# A minibinder against a GNAT acetyltransferase

The starting design, a 73-residue minibinder, lays its N-terminal loop along a strand of its target, a GNAT family acetyltransferase from Acholeplasmataceae, and rests two helices on the neighboring surface. All structures and binding outcomes here are computed, and none has been measured.

Target sequence: MIKKSFKELTINELYDILKLRSEIFILEQNCAYQDLDDVDKRAEHYFILNDKSEVISYARFIPENIKYETASIGRVVTKKEARKNGYSKRIIEEMIRDHKQQITISAQVQAQPFYEKIGFKTVGNIYLEDDIPHIKMTIN

Starting binder: GSSLFDQAPGQFTIEEDMTIREIMKVIYRIRKKLGIDVNELSKYARIVNKMNLEELIEAEKILKAFLKYLESQ

Predicted structure:
């Protein structure tokens, strides 16, 4: 597992991360969004490579006082062919080992069991975001 | 921001994930239409996480038919 700040990323690593995010979030999830939000410049990037040095799973850790008052995790994604292998769980668990401050996420409700098994707990009520039910969850 | 960008853990195939997402949207609308507490959607999240794709497709069809019935009342 690789862990790098934005400035430590190679040009090829950054390109491969953004390629994976675009493939999953825009093309496969049919969502036309501006994925590049400048938060990447202040995030810690966690990713797993395959044998061909391609990025197959990724997430970013966002420090306190950027997205929320607490830290957060975002852009959780796994390559289509690498899904169901527990890569996202491995990345998020490593982030939690590395970071002991409170971490907040906004999870789609169907992902709640996944985050509960990691140790996140629900906070507040279910709300809609883009017509999809969500729940805030925290750990630490 | 869209939580689709923030949380796409890879425990499902793409087809499973899209079908589950649609099921959760439909269950939310059904419960809202019936005036039932939406915060209990968490129990349905646990159920759909155990289903295979064939079961998910059939559940989506049944739930959409029920929602259509409720909207016609």
């Amino acid at each position: 597992m690789i862990k790098k700040s934005f400035k430590e990323l190679t040009i090829n690593e950054l390109y491969d991360i953004l390629k994976l995010r675009s493939e999953i979030f825009i093309l496969e999830q049919n969502c036309a969004y501006q994925d590049l939000d400048d938060v990447d410049k202040r995030a810690e990037h966690y990713f797993i490579l395959n044998d061909k040095s391609e990025v197959i799973s990724y997430a970013r850790f966002i420090p306190e006082n950027i997205k929320y008052e607490t830290a957060s995790i975002g852009r959780v994604v796994t390559k289509k062919e690498a899904r169901k292998n527990g890569y996202s769980k491995r990345i998020i668990e490593e982030m939690i080992r590395d970071h002991k401050q409170q971490i907040t996420i906004s999870a789609q409700v169907q992902a709640q069991p996944f985050y509960e098994k990691i140790g996140f707990k629900t906070v507040g009520n279910i709300y809609l975001e883009d017509d999809i039910p969500h729940i805030k969850m925290t750990i630490n | 921001g869209s939580s689709l960008f923030d949380q796409a853990p890879g425990q499902f195939t793409i087809e499973e994930d899209m079908t589950i997402r649609e099921i959760m949207k439909v269950i939310y609308r059904i419960r809202k239409k019936l005036g039932i507490d939406v915060n209990e959607l968490s129990k349905y999240a646990r159920i759909v996480n155990k289903m295979n794709l064939e079961e998910l497709i059939e559940a989506e069809k049944i739930l959409k038919a029920f929602l259509k019935y409720l909207e016609s009342q």

In the binder's loop, Asp6 forms salt bridges with target Lys67 and Arg75, while the backbones of Asp6 and Ala8 hydrogen-bond to the backbone of target Val76. The helices cover target Val109, Gln110 and the stretch from Asn125 to Pro133.

## The N-terminal loop

What happens when Gly1Asn, Ala8Gly, Gln11Ile and Thr13Val enter the loop together? The mutant ranks far lower than the starting design. Ala8 had bonded to target Val76 and Gln11 had rested on target Phe114, but now no reliable pose emerges, so the damage cannot be traced to one replacement.

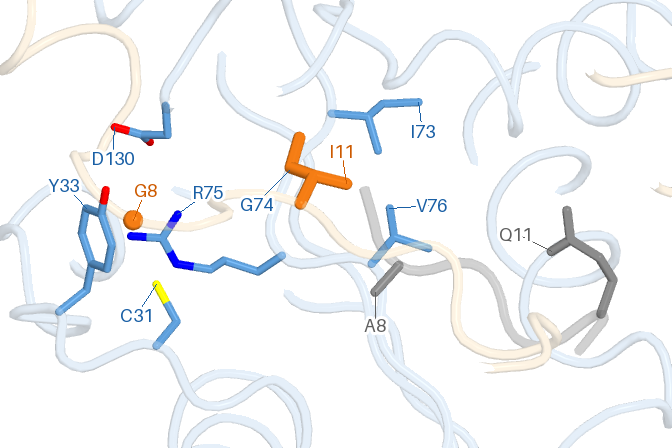
Gln11Ile and Ala8Gly, with the mutant laid onto the earlier pose, show old side chains in gray, new ones in orange, and target residues including Arg75 and Val76 in blue. Dashes in these pictures mark polar contacts in a single prediction; the discussion ignores those that don't recur across predictions.

How does Phe12Asn fare? Computed binding goes down. The ring only grazed target Arg83 and Lys84, and the new residue gains a backbone hydrogen bond to Arg83. However, binder Asp6 loses its salt bridge to target Lys67, which may outweigh that gain.

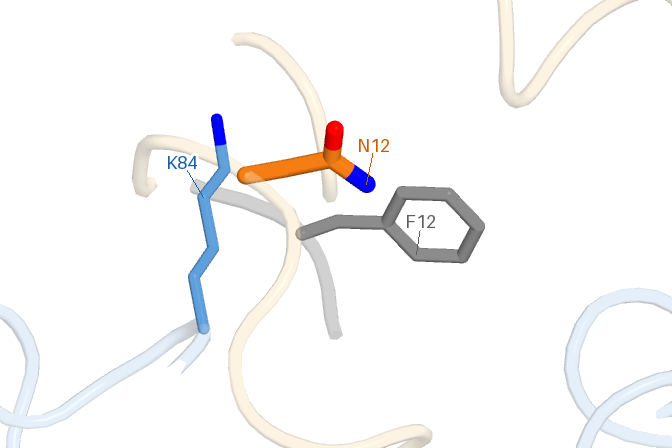
Phe12Asn is shown beside target Lys84.

And Ala8Gly by itself? The modelled interface deteriorates. The backbone bond to target Val76 disappears, leaving only faint contacts. Glycine can form the same bond in principle, so its flexibility is the likelier problem.

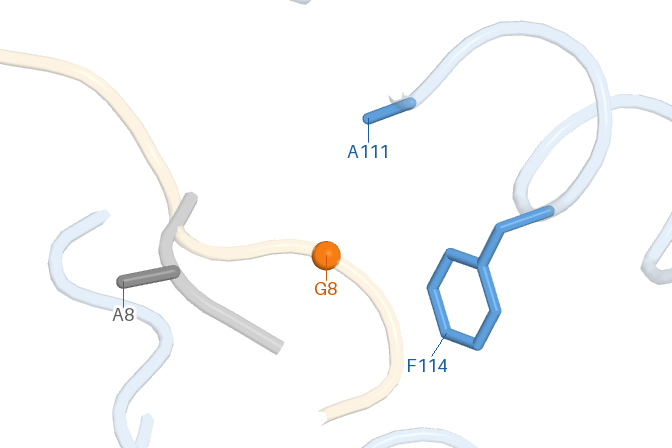
Ala8Gly is shown near target Ala111 and Phe114, with the old binder laid onto the new pose.

What about a longer side chain there, Ala8Met? The calculation favors it, and this mutant becomes the best design so far. Methionine keeps the bond to target Val76 and reaches target Ile24, Phe25 and Gln29. Its flexible, nonpolar chain probably fills space that alanine left empty.

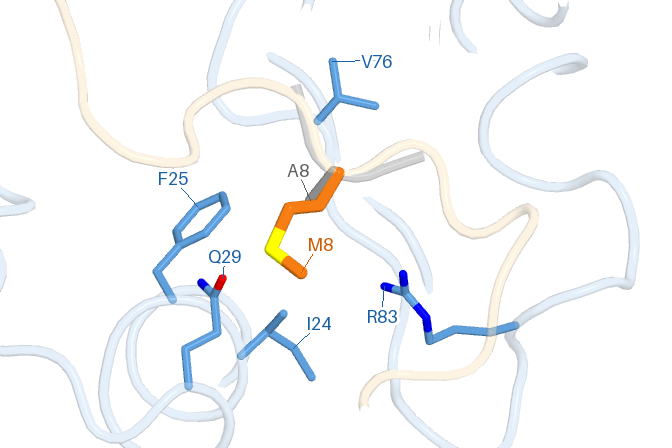
Ala8Met is shown with target Ile24, Phe25, Gln29 and Val76.

## The second helix and the loop

With Met8 in place, what does Ser42Ile do in the second helix? Computed binding goes up, and Ile42 is carried forward. Serine hydrogen-bonded to target Gln112, whereas isoleucine packs against both Gln112 and Ile126. Covering nonpolar surface seems worth more here than a small polar contact.

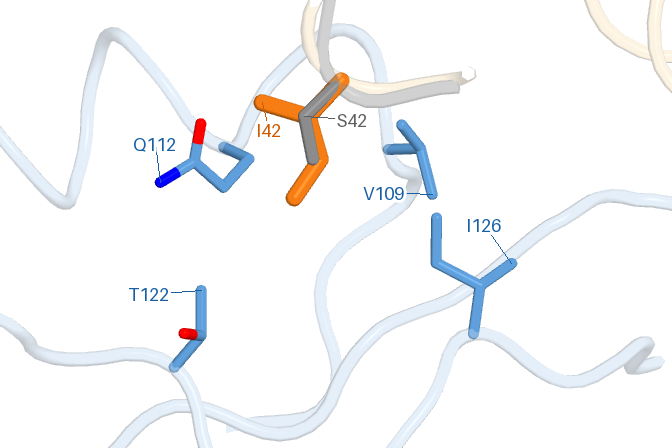
Ser42Ile is shown with target Gln112 and Ile126.

How do Pro9Gly, Thr13Ser, Ile42Ser and Phe66Ile fare together? The predicted effect is strongly negative. Gly9 gives up proline's backbone bond to target Ser88 and most of its contact with Phe114. Ser13 loosens from target Lys84, and Ser42 no longer reaches target Ile126, while position 66 stays outside the interface. A floppier loop and reduced packing could both contribute.

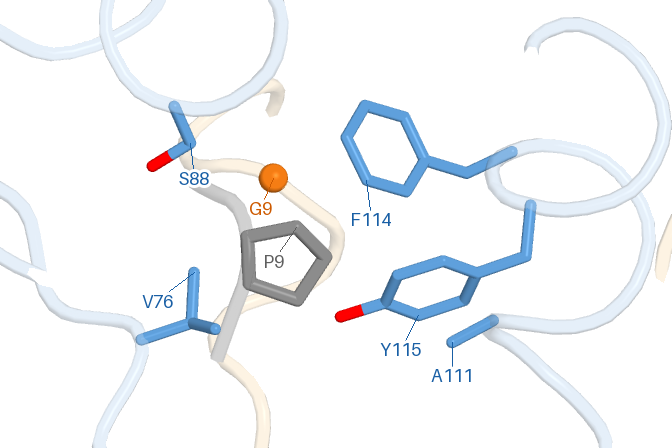
Pro9Gly is shown with target Ser88 and Phe114.

What follows from Gln11Leu in the loop? It ranks below the best design so far. Leucine keeps the contact with target Phe114 and adds Ala111, which looks a reasonable match. Yet binder Thr13 leaves target Lys84 and binder Asp17 loses a salt bridge to target Arg83, so the cost may lie with its neighbors.

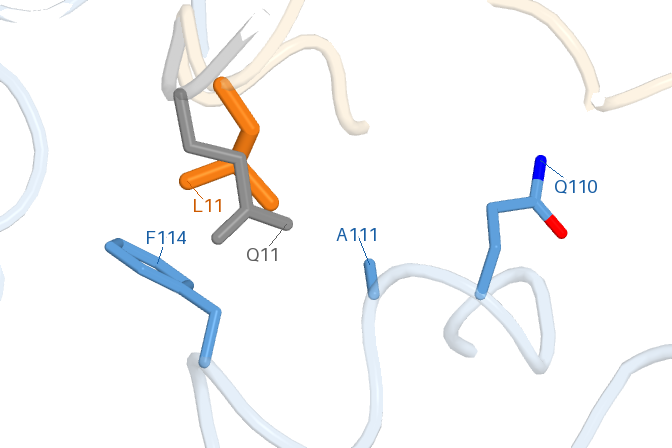
Gln11Leu is shown with target Ala111 and Phe114.

## The first helix

Does one carbon matter, as in Ile14Val? It does, and the modelled interface deteriorates. Isoleucine touched target Ile24, Lys80 and Arg83, but valine retains only Lys80. Binder residues 11 to 13 also lose contacts, suggesting that the larger side chain helps seat the end of the loop.

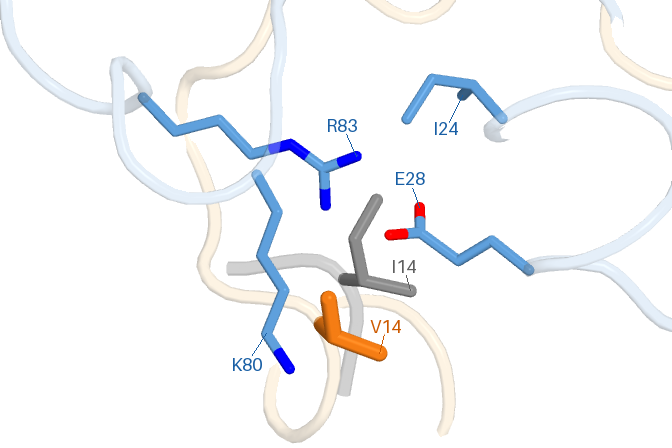
Ile14Val is shown with target Ile24, Lys80 and Arg83.

What about Met24Ser, further along the helix? The calculation disfavors it. Methionine lay against target Val109 and Gln110, while serine touches Pro133 instead. A short, polar side chain probably leaves that patch poorly covered.

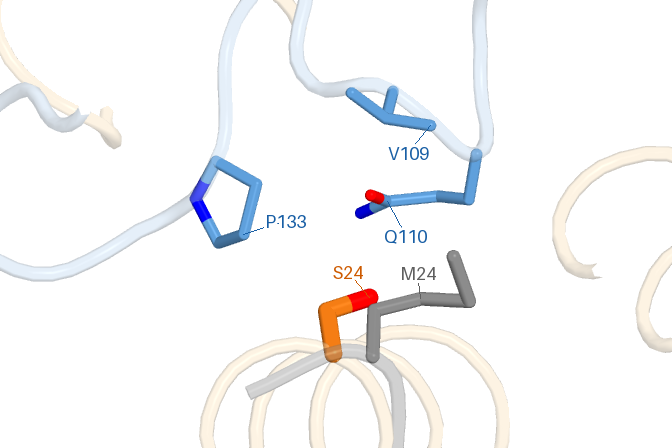
Met24Ser is shown with target Val109, Gln110 and Pro133.

## Polar contacts in the loop and helices

What comes of combining Ser3Asp, Met8Ile, Gln11Pro and Arg46Glu? Computed binding falls sharply. Asp3 pairs with target Lys67, while binder Asp6 loses its bridges to target Lys67 and Arg75. Ile8 lacks the bond to target Val76, and Pro11 trades target Phe114 for a backbone bond to Lys84. Glu46 cannot pair with the like-charged target Glu116 as arginine did. Any of these could contribute.

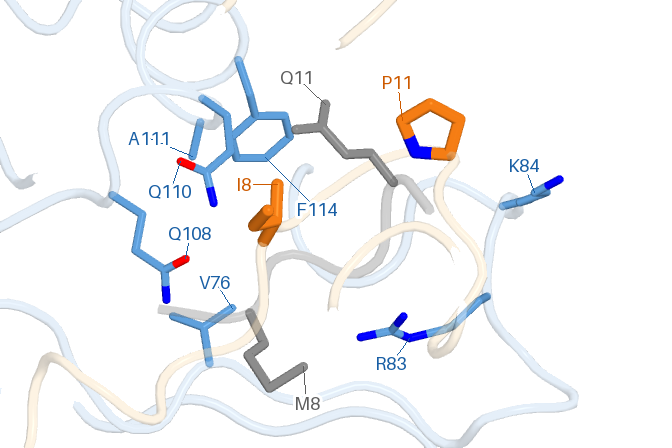
Met8Ile and Gln11Pro are shown with target Val76, Lys84, Ala111 and Phe114.

And Ser3Lys with Glu15Met, Val38Ile and Ile42Thr? This mutant ranks lower. Position 3 moves from target Tyr33 to Asp130, and Ile38 keeps valine's contact with target Ile126. Met15 forfeits a salt bridge to target Lys80, and Thr42 hydrogen-bonds to target Gln112 but misses Ile126. That last change fits the earlier preference for isoleucine, though it is not isolated here.

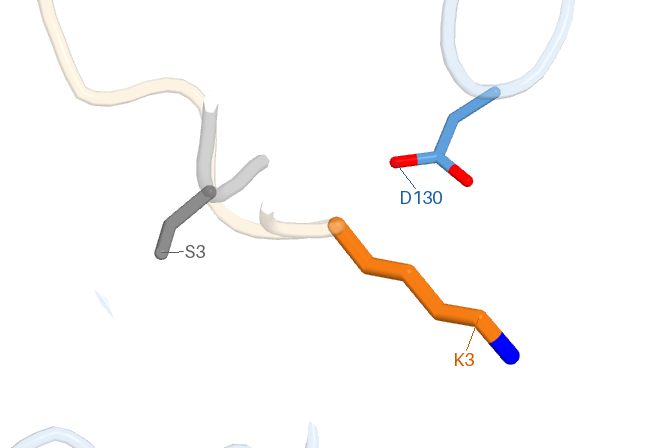
Ser3Lys is shown near target Asp130, with the old binder laid onto the new pose.

What does removing a charge with Arg21Gln do to the first helix? Computed binding is essentially unchanged, and Arg21 stays. Glutamine still lies against target Ile132 and hydrogen-bonds to target Gln108 instead of Gln29. One polar partner apparently serves as well as the other.

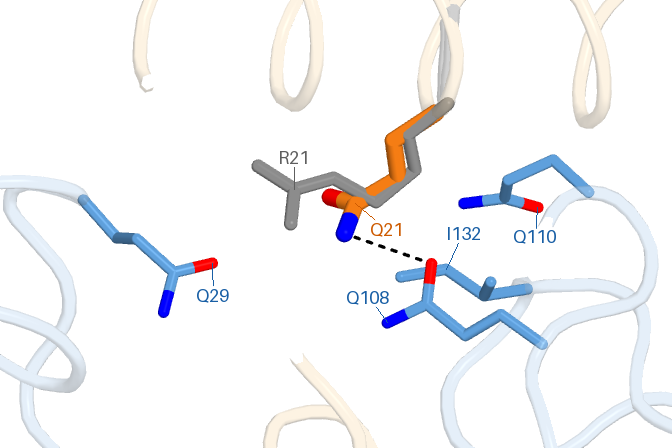
Arg21Gln is shown with target Gln29, Gln108 and Ile132.

What if Asp6Met, Gln7Tyr, Thr13Tyr and Asn39Met arrive together? The calculation strongly disfavors them and finds no dependable pose. Asp6 had supplied salt bridges, Gln7 had hydrogen-bonded to target Ile73 and Tyr115, and Asn39 to target Asn125 and Ile126. Bulkier, less polar side chains plausibly disrupt this network, though their separate effects are unknown.

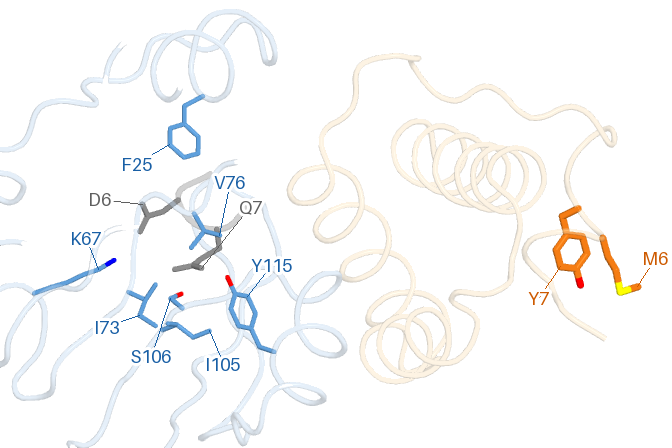
Asp6Met and Gln7Tyr are shown near target Lys67, Ile73 and Tyr115, with the mutant laid onto the earlier pose.

## Where the loop meets the first helix

How do Leu4Arg, Gln11Leu, Ile14Phe and Arg31Leu fare as a group? The modelled interface improves, and all four enter the best design so far. Arg4 stays against target Asp130, a suitably acidic neighbor, but leaves Ile132. Leu11 covers target Ala111 and Phe114, Phe14 shifts onto target Glu28, and position 31 still makes no lasting contact. Binder Lys25 also gains a salt bridge to target Asp131. No single replacement earns the credit, and since Gln11Leu was disfavored alone, it is either helped or outweighed by its companions.

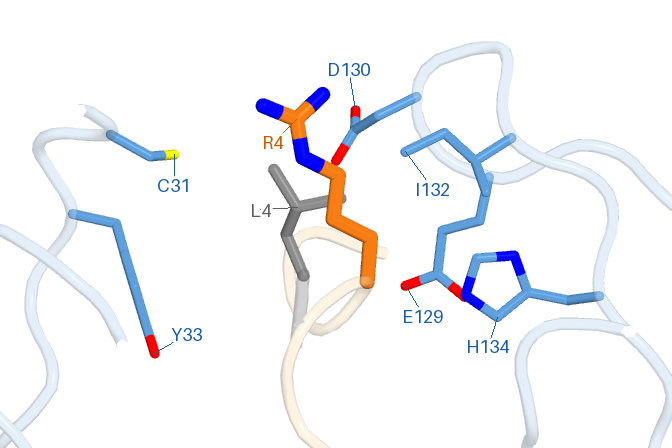
Leu4Arg is shown with target Asp130 and Ile132.

From this new base, what do Arg4Lys, Thr13Ala, Phe14His and Tyr28Asn bring? The mutant ranks far lower. Positions 4 and 13 keep similar contacts, and His14 adds a hydrogen bond to target Glu28. Tyr28, however, had spanned target Ile126, Leu128 and Pro133, and asparagine reaches only Pro133. Losing the ring over that nonpolar patch is a plausible cause, though not a proven one.

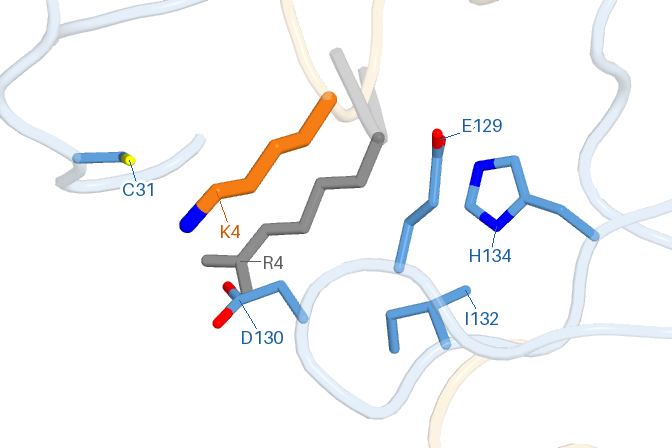
Arg4Lys is shown with target Glu129 and Asp130.

Can valine stand in for proline, in Pro9Val? The predicted effect is negative. Valine keeps the backbone bond to target Ser88 and the contact with Phe114, and adds Tyr115, so its own contacts do not explain the drop. Binder Gln7 stops packing against target Tyr115, and proline's rigidity may be what keeps the loop arranged.

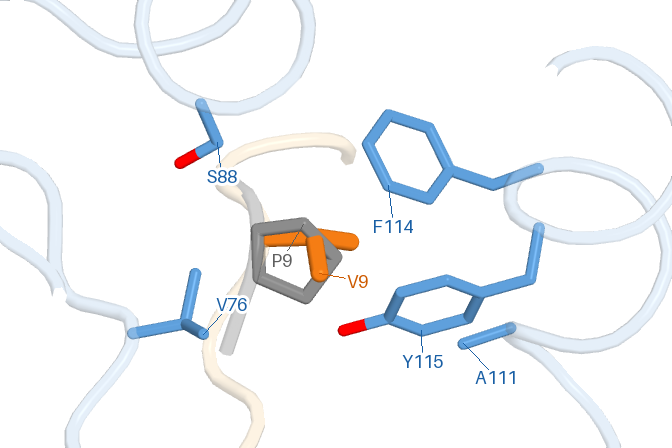
Pro9Val is shown with target Ser88, Phe114 and Tyr115.

What does Ser2Gln change at the loop's tip? The ranking hardly moves, and Ser2 is retained. Both side chains merely brush target Tyr33, so this position seems to contribute little.

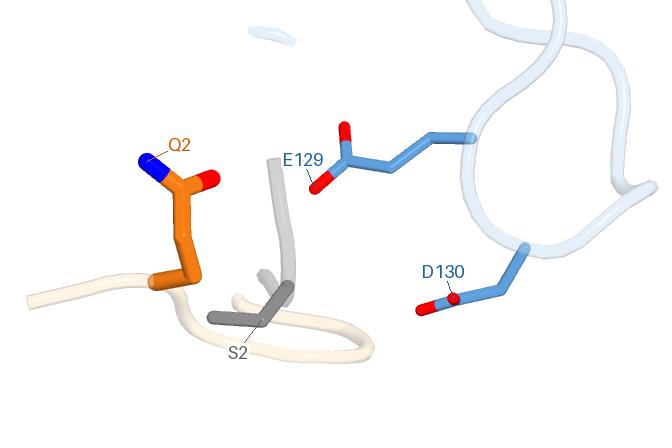
Ser2Gln is shown near target Glu129 and Asp130.

How about Pro9Ala, Phe14Pro, Asp17Ala and Arg46His together? Computed binding goes down. Ala9 moves from target Ser88 and Phe114 to Val77, Pro14 still touches target Glu28, and Ala17 loses only a marginal contact. His46 exchanges the salt bridge to target Glu116 for a hydrogen bond to Gln112. Binder Asp6 also loses target Lys67, so the cost may be shared.

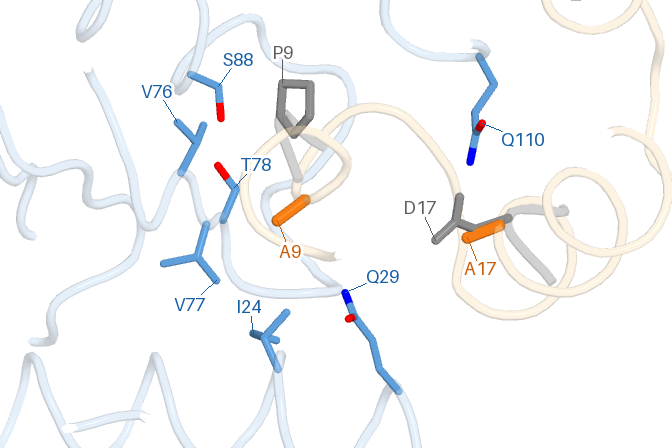
Pro9Ala and Asp17Ala are shown with target Val77, Ser88 and Gln110.

What happens with Lys25Pro, inside the first helix? The calculation disfavors it. Lysine paired with target Asp131 and lay along Ile132, while proline touches only Pro133. Besides removing the charge, proline lacks the amide hydrogen that a helix needs and may distort it.

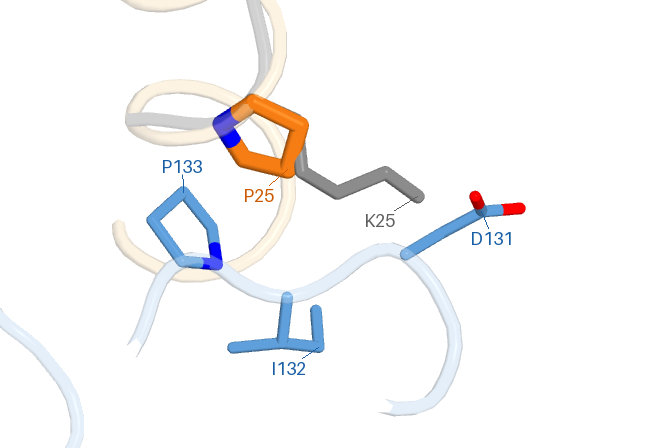
Lys25Pro is shown with target Asp131, Ile132 and Pro133.

## What this target wants

The best design overall carries Leu4Arg, Ala8Met, Gln11Leu, Ile14Phe, Arg31Leu and Ser42Ile. It ranks far above the start, with a confidently predicted interface.

Final binder: GSSRFDQMPGLFTFEEDMTIREIMKVIYRILKKLGIDVNELIKYARIVNKMNLEELIEAEKILKAFLKYLESQ

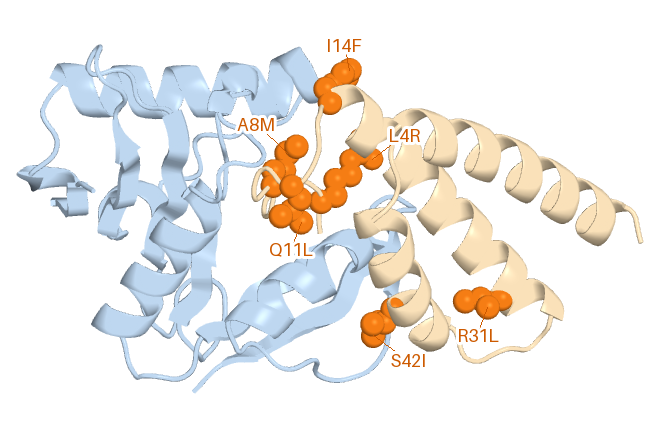
The final complex shows the target in pale blue, the binder in pale orange, and side chains that differ from the start as orange spheres.

The predictions favor a well-ordered loop whose backbone pairs with target Arg75, Val76 and Lys84. Within it, they favor a long nonpolar side chain at position 8, against target Phe25 and Gln29, and proline at 9, against target Phe114. Acidic Asp6 and polar Gln7 appear to anchor the loop, although neither was replaced alone.

On the helices, the predictions favor substantial nonpolar side chains at 14, at 24 over target Val109, and at 42 beside target Gln112. Lys25 suits target Asp131. Combined replacements also suggest keeping an aromatic ring at 28 and a positive charge at 46, facing target Glu116.

Positions 2 and 21 tolerate glutamine. The calculations argue against glycine at 8, proline at 25, smaller side chains at 14 and 24, and changes that pull Asp6 away from target Lys67 and Arg75.